Nanobody design against Flavobacterium ParE

The surface covered by this binder consisted of the N-terminal strand and the two following helices of ParE, a plasmid stabilization system protein from Flavobacterium. However plausible, the structures and binding effects described here were all computed, and none was measured.

Target sequence: MRKLVLTTLARENLKDVFEFIEAEFGVNSRVKFANKVSKSLNLIVKNPELFPKSELNIRIHKCVITKQSTLYYTYTIKEIKVLSVFDTRQNPSKIKKFI

Starting nanobody (VHH) sequence: DVQLVESGGGLVQPGGSLRLSCAASGRTSSAFQMGWFRQAPGKEREFVVAIDGFGLPIDAVSLEGRFTISRDNAKNTVYLQINSLRPEDTAVYYCASIKDDELVIQYPADESDYWGQGTLVTVSS

In silico complex, binder last:
């Protein structure tokens, strides 16, 4: 089974989204979002080709978690690497940092 | 520097539920990843589930969501809710943590810095 690795950027992205959701919508909403992220990661571990490739880079896959949040990852035979998480409610200029 | 103490193990019937607790003390951090592993008789220790300091859970794919982890940072405690218990879930359950604040979440067992002593869960008819 491939190991799941989140880059420092991806962890910072998730931290920022979790803090935003909790502040604006409460703890229950943050927990629900965290569970959706976890479910998406499990699907990726089962089949890393499940989600489509990104238009920005054909070696990067794009996993839509919610209407507002998208997770970007790549993988090898040994690992899945989550590169970034983008949320449209955050500053749009930040999306270019993960690519 | 970190001590982990598990509790909540015991004898349960198939289909039952059990909640395990792991209390952390010492030099802890909110960025600490904490998780659960298990070791059945005659088998290798295997990953069950982990949760990072911000509440992101990562499950073992083979367990089909029957295991739910949660975290109470005010108490430095993680909980493992085990539902729909099966005889194959019989094992010693170990709490583990990874100290590194810039941590990459991983499924493999060998990345843990600290381990508890374990709590036995027995599922028998």
């Amino acid at each position: 089974m491939r190991k799941l690795v989140l880059t420092t950027l991806a962890r910072e992205n998730l931290k920022d989204v979790f803090e935003f959701i909790e502040a604006e919508f409460g703890v229950n909403s943050r927990v629900k979002f965290a569970n959706k992220v976890s479910k998406s990661l499990n699907l990726i571990v089962k089949n890393p080709e499940l989600f489509p490739k990104s238009e920005l880079n054909i070696r990067i896959h794009k996993c839509v978690i919610t209407k507002q949040s998208t997770l970007y990852y790549t993988y090898t035979i040994k690992e899945i690497k989550v590169l970034s998480v983008f949320d449209t409610r955050q500053n749009p200029s930040k999306i270019k940092k993960f690519i | 520097d970190v001590q982990l103490v598990e509790s909540g193990g015991g004898l349960v019937q198939p289909g039952g539920s059990l909640r395990l607790s792991c209390a952390a003390s010492g030099r802890t951090s909110s960025a600490f990843q904490m998780g659960w592993f298990r070791q059945a008789p005659g088998k290798e220790r295997e990953f069950v589930v982990a949760i990072d300091g911000f509440g992101l859970p990562i499950d073992a794919v083979s367990l089909e969501g029957r295991f739910t982890i949660s975290r109470d940072n005010a108490k430095n405690t993680v909980y493992l809710q085990i539902n729909s218990l099966r005889p194959e879930d019989t094992a010693v359950y170990y709490c583990a943590s990874i100290k590194d604040d810039e941590l990459v979440i991983q499924y493999p067992a060998d990345e843990s810095d600290y381990w508890g002593q374990g709590t036995l869960v027995t599922v028998s008819s």

Residues were numbered sequentially along each chain, without an antibody numbering scheme. Each variant was made from the best design so far, called the template, and compared with it. The first template was the starting nanobody, which could not be placed on the target with confidence.

1. Against the target, D52Y in CDR2 with Q106R and Y107V in CDR3 made for an essentially unchanged binder in the prediction. The edits removed an acid, added a base and moved an aromatic ring between loops. Neither design had a reliable pose from which to read contacts, and the template stayed.

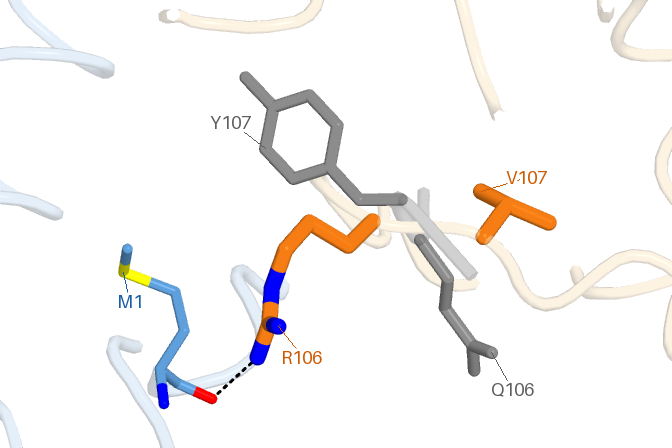
Close-up of Q106R and Y107V with target Met1, the old binder laid onto the new pose, showing old side chains in gray, new ones in orange and target residues in blue. Only one of the repeated predictions is pictured each time, with dashes for its possible hydrogen bonds; the discussion ignores those that don't recur across predictions.

2. Judged against the template, the F54Y, I58L and Y107F variant's predicted hold on the target was neither firmer nor looser. These conservative exchanges in CDR2 and CDR3 left the pose as uncertain as before, and none was carried forward.

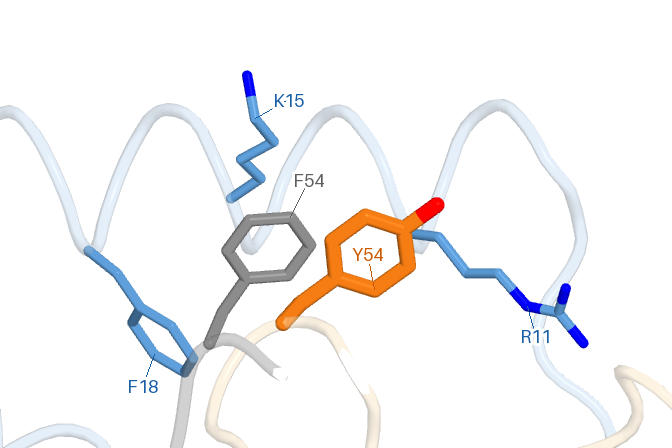
Close-up of F54Y with target Arg11, Lys15 and Phe18.

3. On a quick pass, L56F, P57G and V104G seemed to hurt predicted binding. The glycines may have made CDR2 and CDR3 more flexible, but with no dependable pose before or after, contacts could not explain the loss. The edits were set aside.

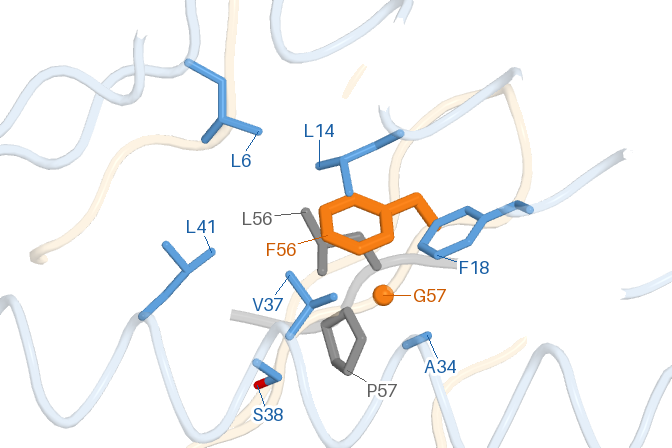
Close-up of L56F and P57G with target Leu6, Leu14, Phe18, Ala34, Val37, Ser38 and Leu41.

4. The I105F variant was dropped, as it was computed to bind the target worse. An aromatic ring replaced a branched aliphatic side chain in CDR3. The binder's placement remained unresolved, so the structural cause was unknown.

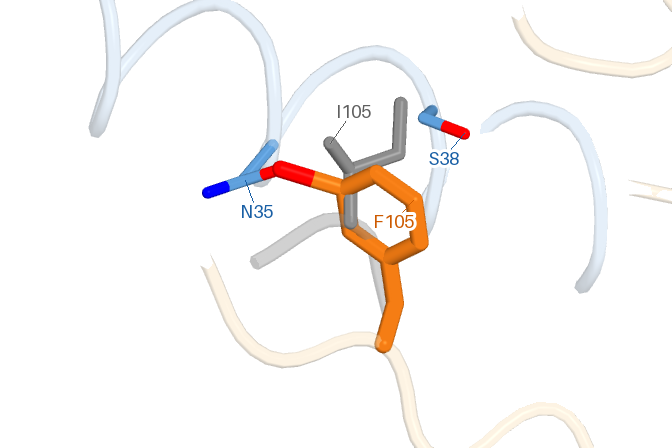
Close-up of I105F with target Asn35 and Ser38, the old binder laid onto the new pose.

5. Against the target, P57T made for a far better predicted binder. A credible pose appeared, with the backbone of Thr57 in CDR2 hydrogen bonded to Ser38 on the target's second helix. Proline restricts the backbone and lacks an amide hydrogen, so replacing it may have let the loop fit the helix. Glycine had brought no such gain in variant 3, perhaps because of its flexibility or the accompanying edits. This variant became the template.

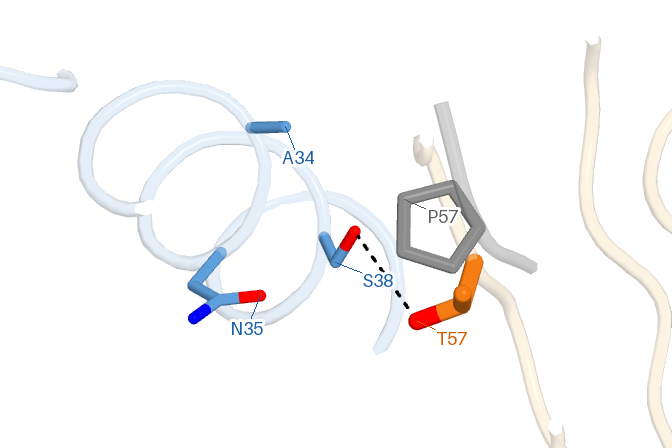
Close-up of P57T with target Ala34, Asn35 and Ser38.

6. With F54Y, I58A and Y107L, the modelled hold on the target was far looser than the template's. Binder Phe54 had rested against target Lys15 and Phe18, Ile58 against target Leu4, Leu41 and Asn42, and Tyr107 against target Lys3. The variant could no longer be placed reliably and was discarded. Smaller side chains at 58 and 107 plausibly removed needed packing, though no edit was isolated.

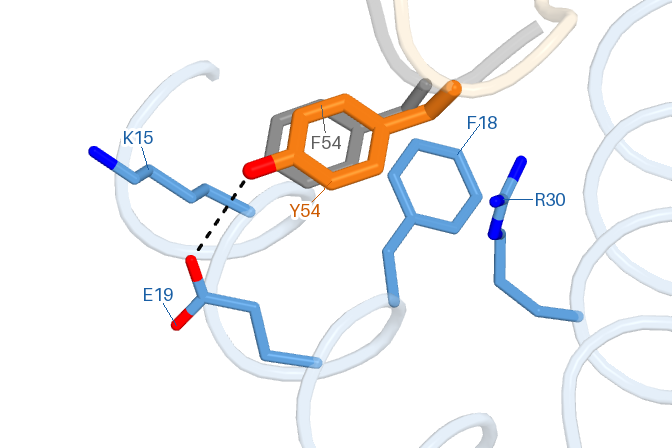
Close-up of F54Y with target Lys15, Phe18, Glu19 and Arg30.

7. Taken together, G55E, L103F and V104G seemed to help predicted binding greatly. Binder Leu103 had paired its backbone with target Leu6 and packed against Leu6 and Arg11, whereas Phe103 only grazed the target and binder Ile105 took over the pairing. Gly104 gave up valine's contact with target Lys3, but it and binder Glu102 gained backbone hydrogen bonds to target Thr8. Binder Glu111 lost its salt bridge to Lys3. In CDR2, Glu55 brushed more of the second helix than glycine had, and Phe54 gained packing against target Arg30. A better alignment of CDR3 along the strand may explain the gain, and all three edits entered the template.

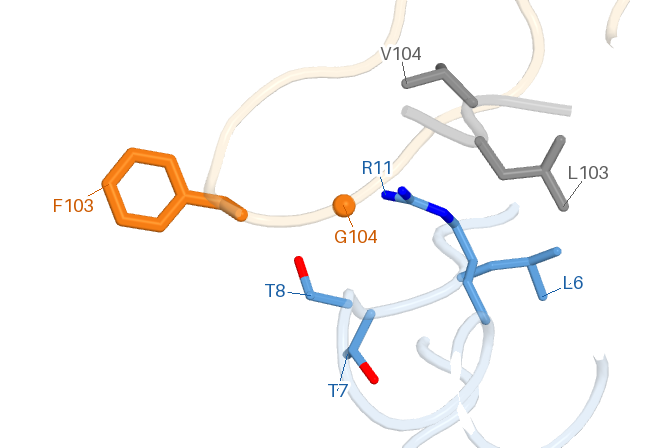
Close-up of L103F and V104G with target Leu6, Thr7, Thr8 and Arg11, the old binder laid onto the new pose.

8. The G53D, T57L and E102Y variant was one to drop, with far worse computed binding. Leu57 kept the backbone hydrogen bond to target Ser38 but lacked the hydroxyl through which the template's threonine also bonded to it. Asp53 and Tyr102 made no lasting contact. The bonds from binder positions 102 and 104 to target Thr8 disappeared, as did Phe54's packing against target Glu19 and Arg30, so both loops probably contributed to the loss.

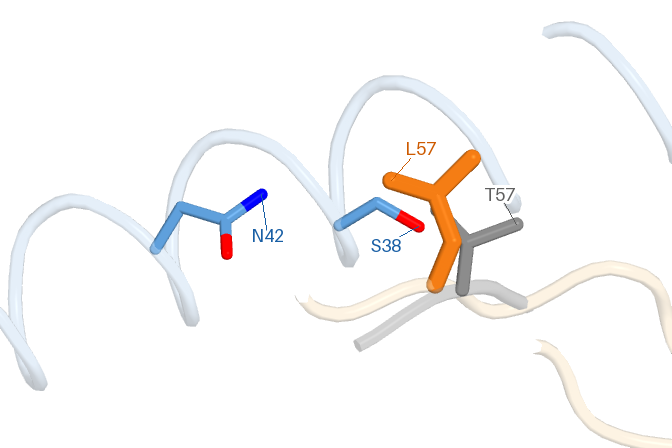
Close-up of T57L with target Ser38 and Asn42.

9. F54Y alone made for a binder of about the same predicted strength. Like phenylalanine, Tyr54 lay against target Lys15, Phe18, Glu19 and Arg30 and made a backbone hydrogen bond to Arg30. Its hydroxyl added a bond to Glu19, which perhaps only repaid the cost of taking those polar groups out of water. The template kept Phe54.

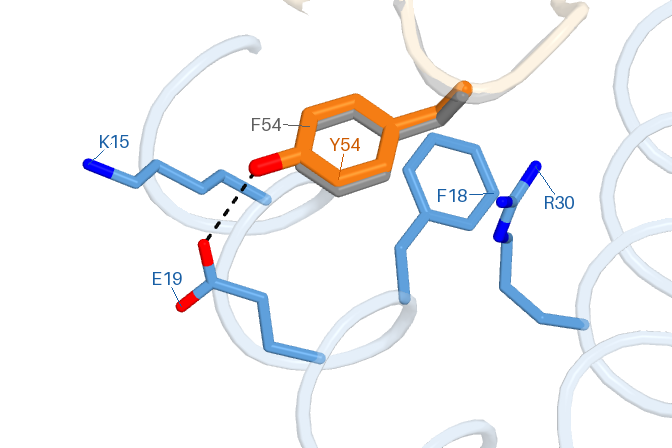
Close-up of F54Y with target Lys15, Phe18, Glu19 and Arg30.

10. Judged against the template, the E55G, Q106V and Y107G variant's computed hold was far looser. Binder Tyr107 had paired its backbone with target Leu4 and covered Leu4 and Leu6, whereas Gly107 merely skimmed target Lys3. Positions 55 and 106 made only light contacts before and after. Binder Phe54 also lost some packing, and Glu102 its bond to target Thr8. Removing the ring from the hydrophobic strand was a likely but unproven cause, and the template stood.

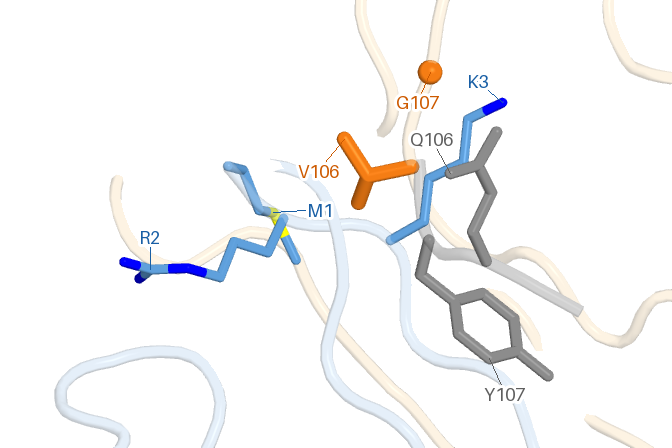
Close-up of Y107G and Q106V with target Met1, Arg2 and Lys3, the old binder laid onto the new pose.

11. On a quick pass, F54Q, E55L and I105T seemed to hurt modelled binding badly. Gln54 retained only target Phe18 among the ring's partners, and Leu55 remained peripheral. Binder Ile105 had paired with target Leu6 and packed against Leu6 and Arg11, but Thr105 just reached target Leu4. Nearby, binder Gly104 lost its bond to Thr8 and Tyr107 its packing against Leu6. Polar replacements probably suited the packing sites at 54 and 105 poorly, and nothing was kept.

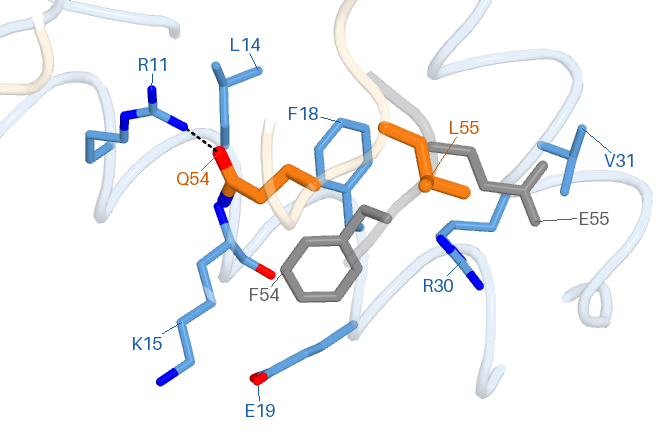
Close-up of F54Q and E55L with target Arg11, Leu14, Lys15, Phe18, Glu19, Arg30 and Val31.

12. The D52T, Y107M and D110L variant was dropped, being predicted to bind far worse. Position 52 had no stable contact in either form. Met107 lost tyrosine's pairing and packing along the strand and only brushed target Met1, while uncharged Leu110 could not replace the salt bridge from Asp110 to target Lys3. CDR2 gained contacts with target Arg11, Phe18 and Asn42 but lost others with Glu19 and Arg30, an exchange that apparently did not compensate.

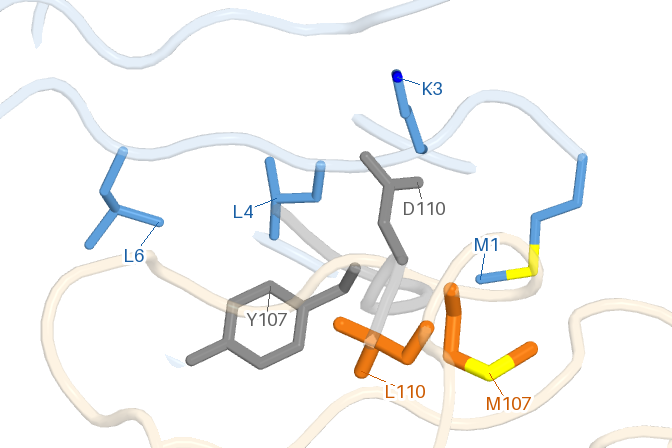
Close-up of Y107M and D110L with target Met1, Lys3, Leu4 and Leu6.

13. Against the target, F54V, L56Y and D100K made for a far worse binder in the model. The pose changed, with Val54 leaving the ring's site and scarcely meeting target Val31. Binder Leu56 had fitted against target Val37, Ser38 and Leu41, but the larger Tyr56 lay on Asn35. Lys100 lost aspartate's salt bridge to target Arg11. Mismatched size and reversed charge could each have contributed, and the template was retained.

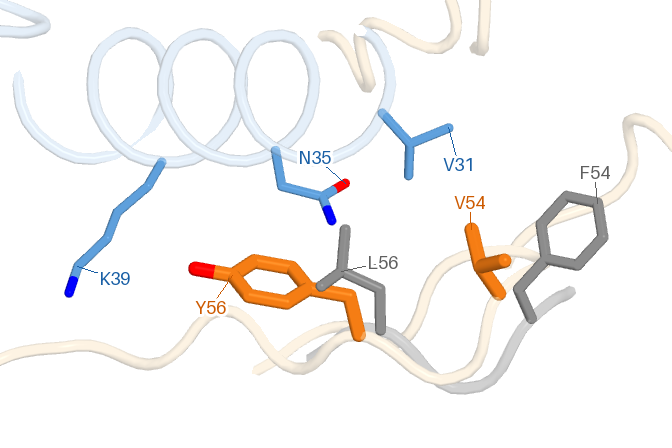
Close-up of L56Y and F54V with target Val31, Asn35 and Lys39, the old binder laid onto the new pose.

14. Compared with the template, the F54Y, Q106E and D110G variant's predicted hold was firmer. Gln106 had only skirted the strand, whereas Glu106 packed against target Lys3 and took over the salt bridge from binder Asp110. Gly110 made no persistent contact, and Tyr54 again bonded to target Glu19. Since F54Y alone had been neutral, the gain plausibly came from moving the acid to a position that offered packing as well as charge pairing. This variant became the template.

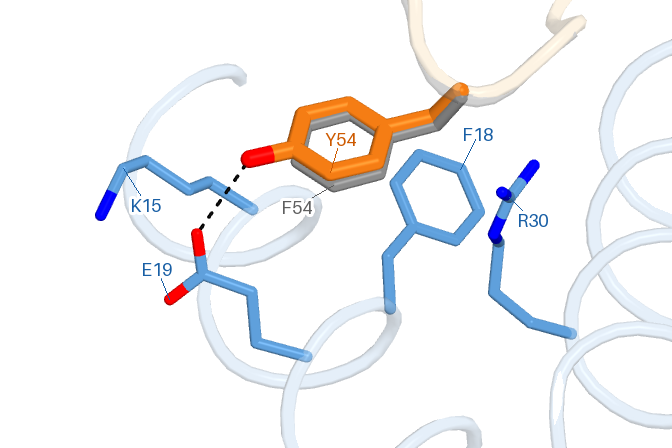
Close-up of F54Y with target Lys15, Phe18, Glu19 and Arg30.

15. Taken alone, E106V seemed to hurt computed binding. Valine still lay against target Lys3 but could not form the salt bridge. This suggested that the charge at 106 mattered beyond simple packing, and Glu106 stayed.

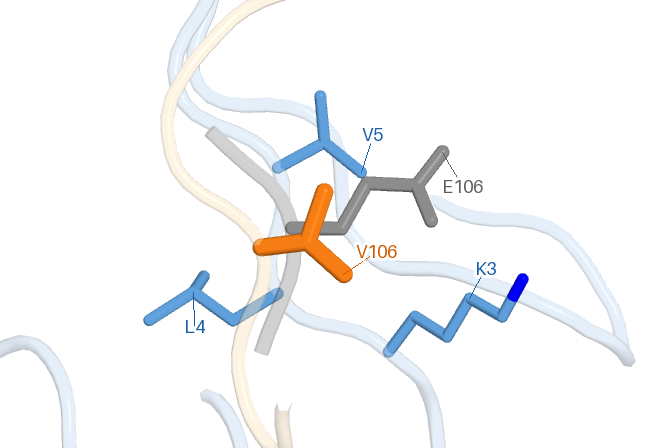
Close-up of E106V with target Lys3, Leu4 and Val5.

16. The Q33S, I105R and Y107G variant was one to drop, expected to bind far worse. Position 33 in CDR1 touched target Arg11 lightly either way. Arg105 and Gly107 both disengaged, losing their packing and the backbone pairing with target Leu6 and Leu4. The pose shifted, and CDR2 lost contacts with target Leu41 and Asn42. Repulsion between binder Arg105 and target Arg11 may have compounded the loss of the ring at 107.

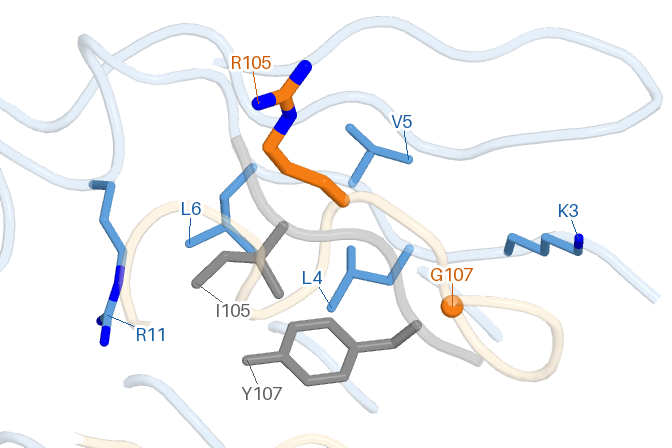
Close-up of Y107G and I105R with target Lys3, Leu4, Val5, Leu6 and Arg11.

17. Against the target, I58N, D59S and Y107W made for a far worse predicted binder. In the template, Ile58 had covered target Leu4 and Leu41, Asp59 had bonded to target Asn42 through backbone and side chain, and Tyr107 had lain along the strand. The variant had no trustworthy pose and was discarded. A polar residue among leucines, a shorter partner for Asn42 and an oversized ring were all possible causes.

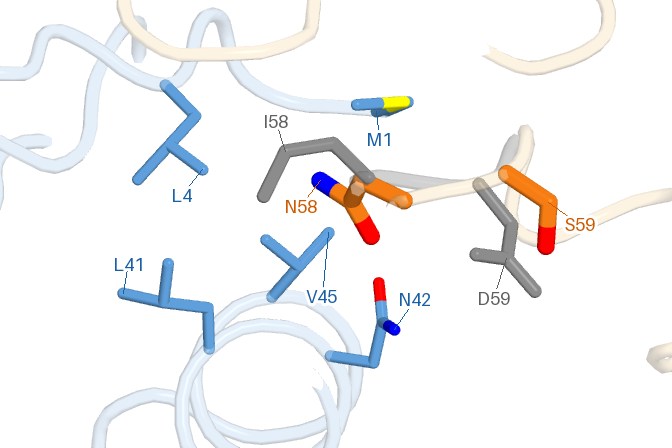
Close-up of I58N and D59S with target Met1, Leu4, Leu41, Asn42 and Val45, the variant laid onto the earlier design's pose.

The best design overall was variant 14, which carried F54Y, G55E, P57T, L103F, V104G, Q106E and D110G. It was predicted to bind far better than the starting nanobody, with a confidently modelled interface.

Final sequence: DVQLVESGGGLVQPGGSLRLSCAASGRTSSAFQMGWFRQAPGKEREFVVAIDGYELTIDAVSLEGRFTISRDNAKNTVYLQINSLRPEDTAVYYCASIKDDEFGIEYPAGESDYWGQGTLVTVSS

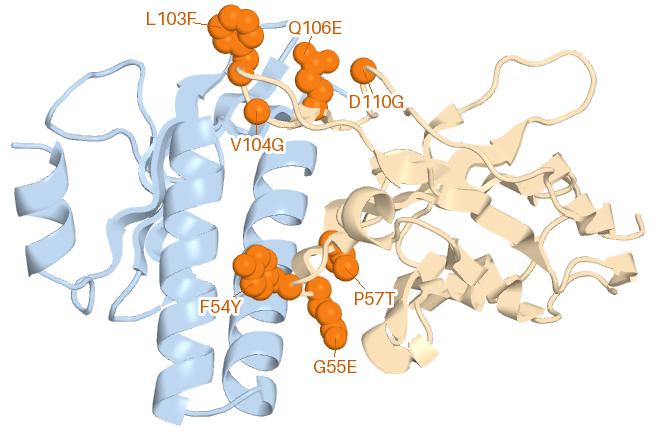
The whole final complex, with the target in pale blue, the binder in pale orange and the side chains that differ from the start as orange spheres.

On the helices, the predictions favored a CDR2 with an aromatic ring at 54, either phenylalanine or tyrosine, against target Lys15, Phe18, Glu19 and Arg30. Threonine at 57, bonded to target Ser38, gave the clearest gain from a single edit. Aliphatic Leu56 and Ile58 covered the hydrophobic patch around target Leu41, and Asp59 bonded to target Asn42. Framework Phe47 met target Met1, and framework Val61 met target Val45 and Lys46, though neither was varied.

Along the strand, the predictions favored a CDR3 that paired backbone to backbone with target Leu6 and Leu4, through hydrophobic Ile105 and aromatic Tyr107. Between these residues they favored an acid at 106 facing target Lys3, while the backbones of binder Glu102 and Gly104 bonded to target Thr8.

The predictions disfavored proline at 57 and valine in place of Glu106, each on the evidence of a single edit, as well as phenylalanine at 105 in the starting design. They also argued against nonaromatic residues at 54, bulky rings at 56, small or polar residues at 58, polar or basic residues at 105, reversing the charge of Asp100 and replacing Tyr107. Those cautions came from combined edits and were less certain for any one position.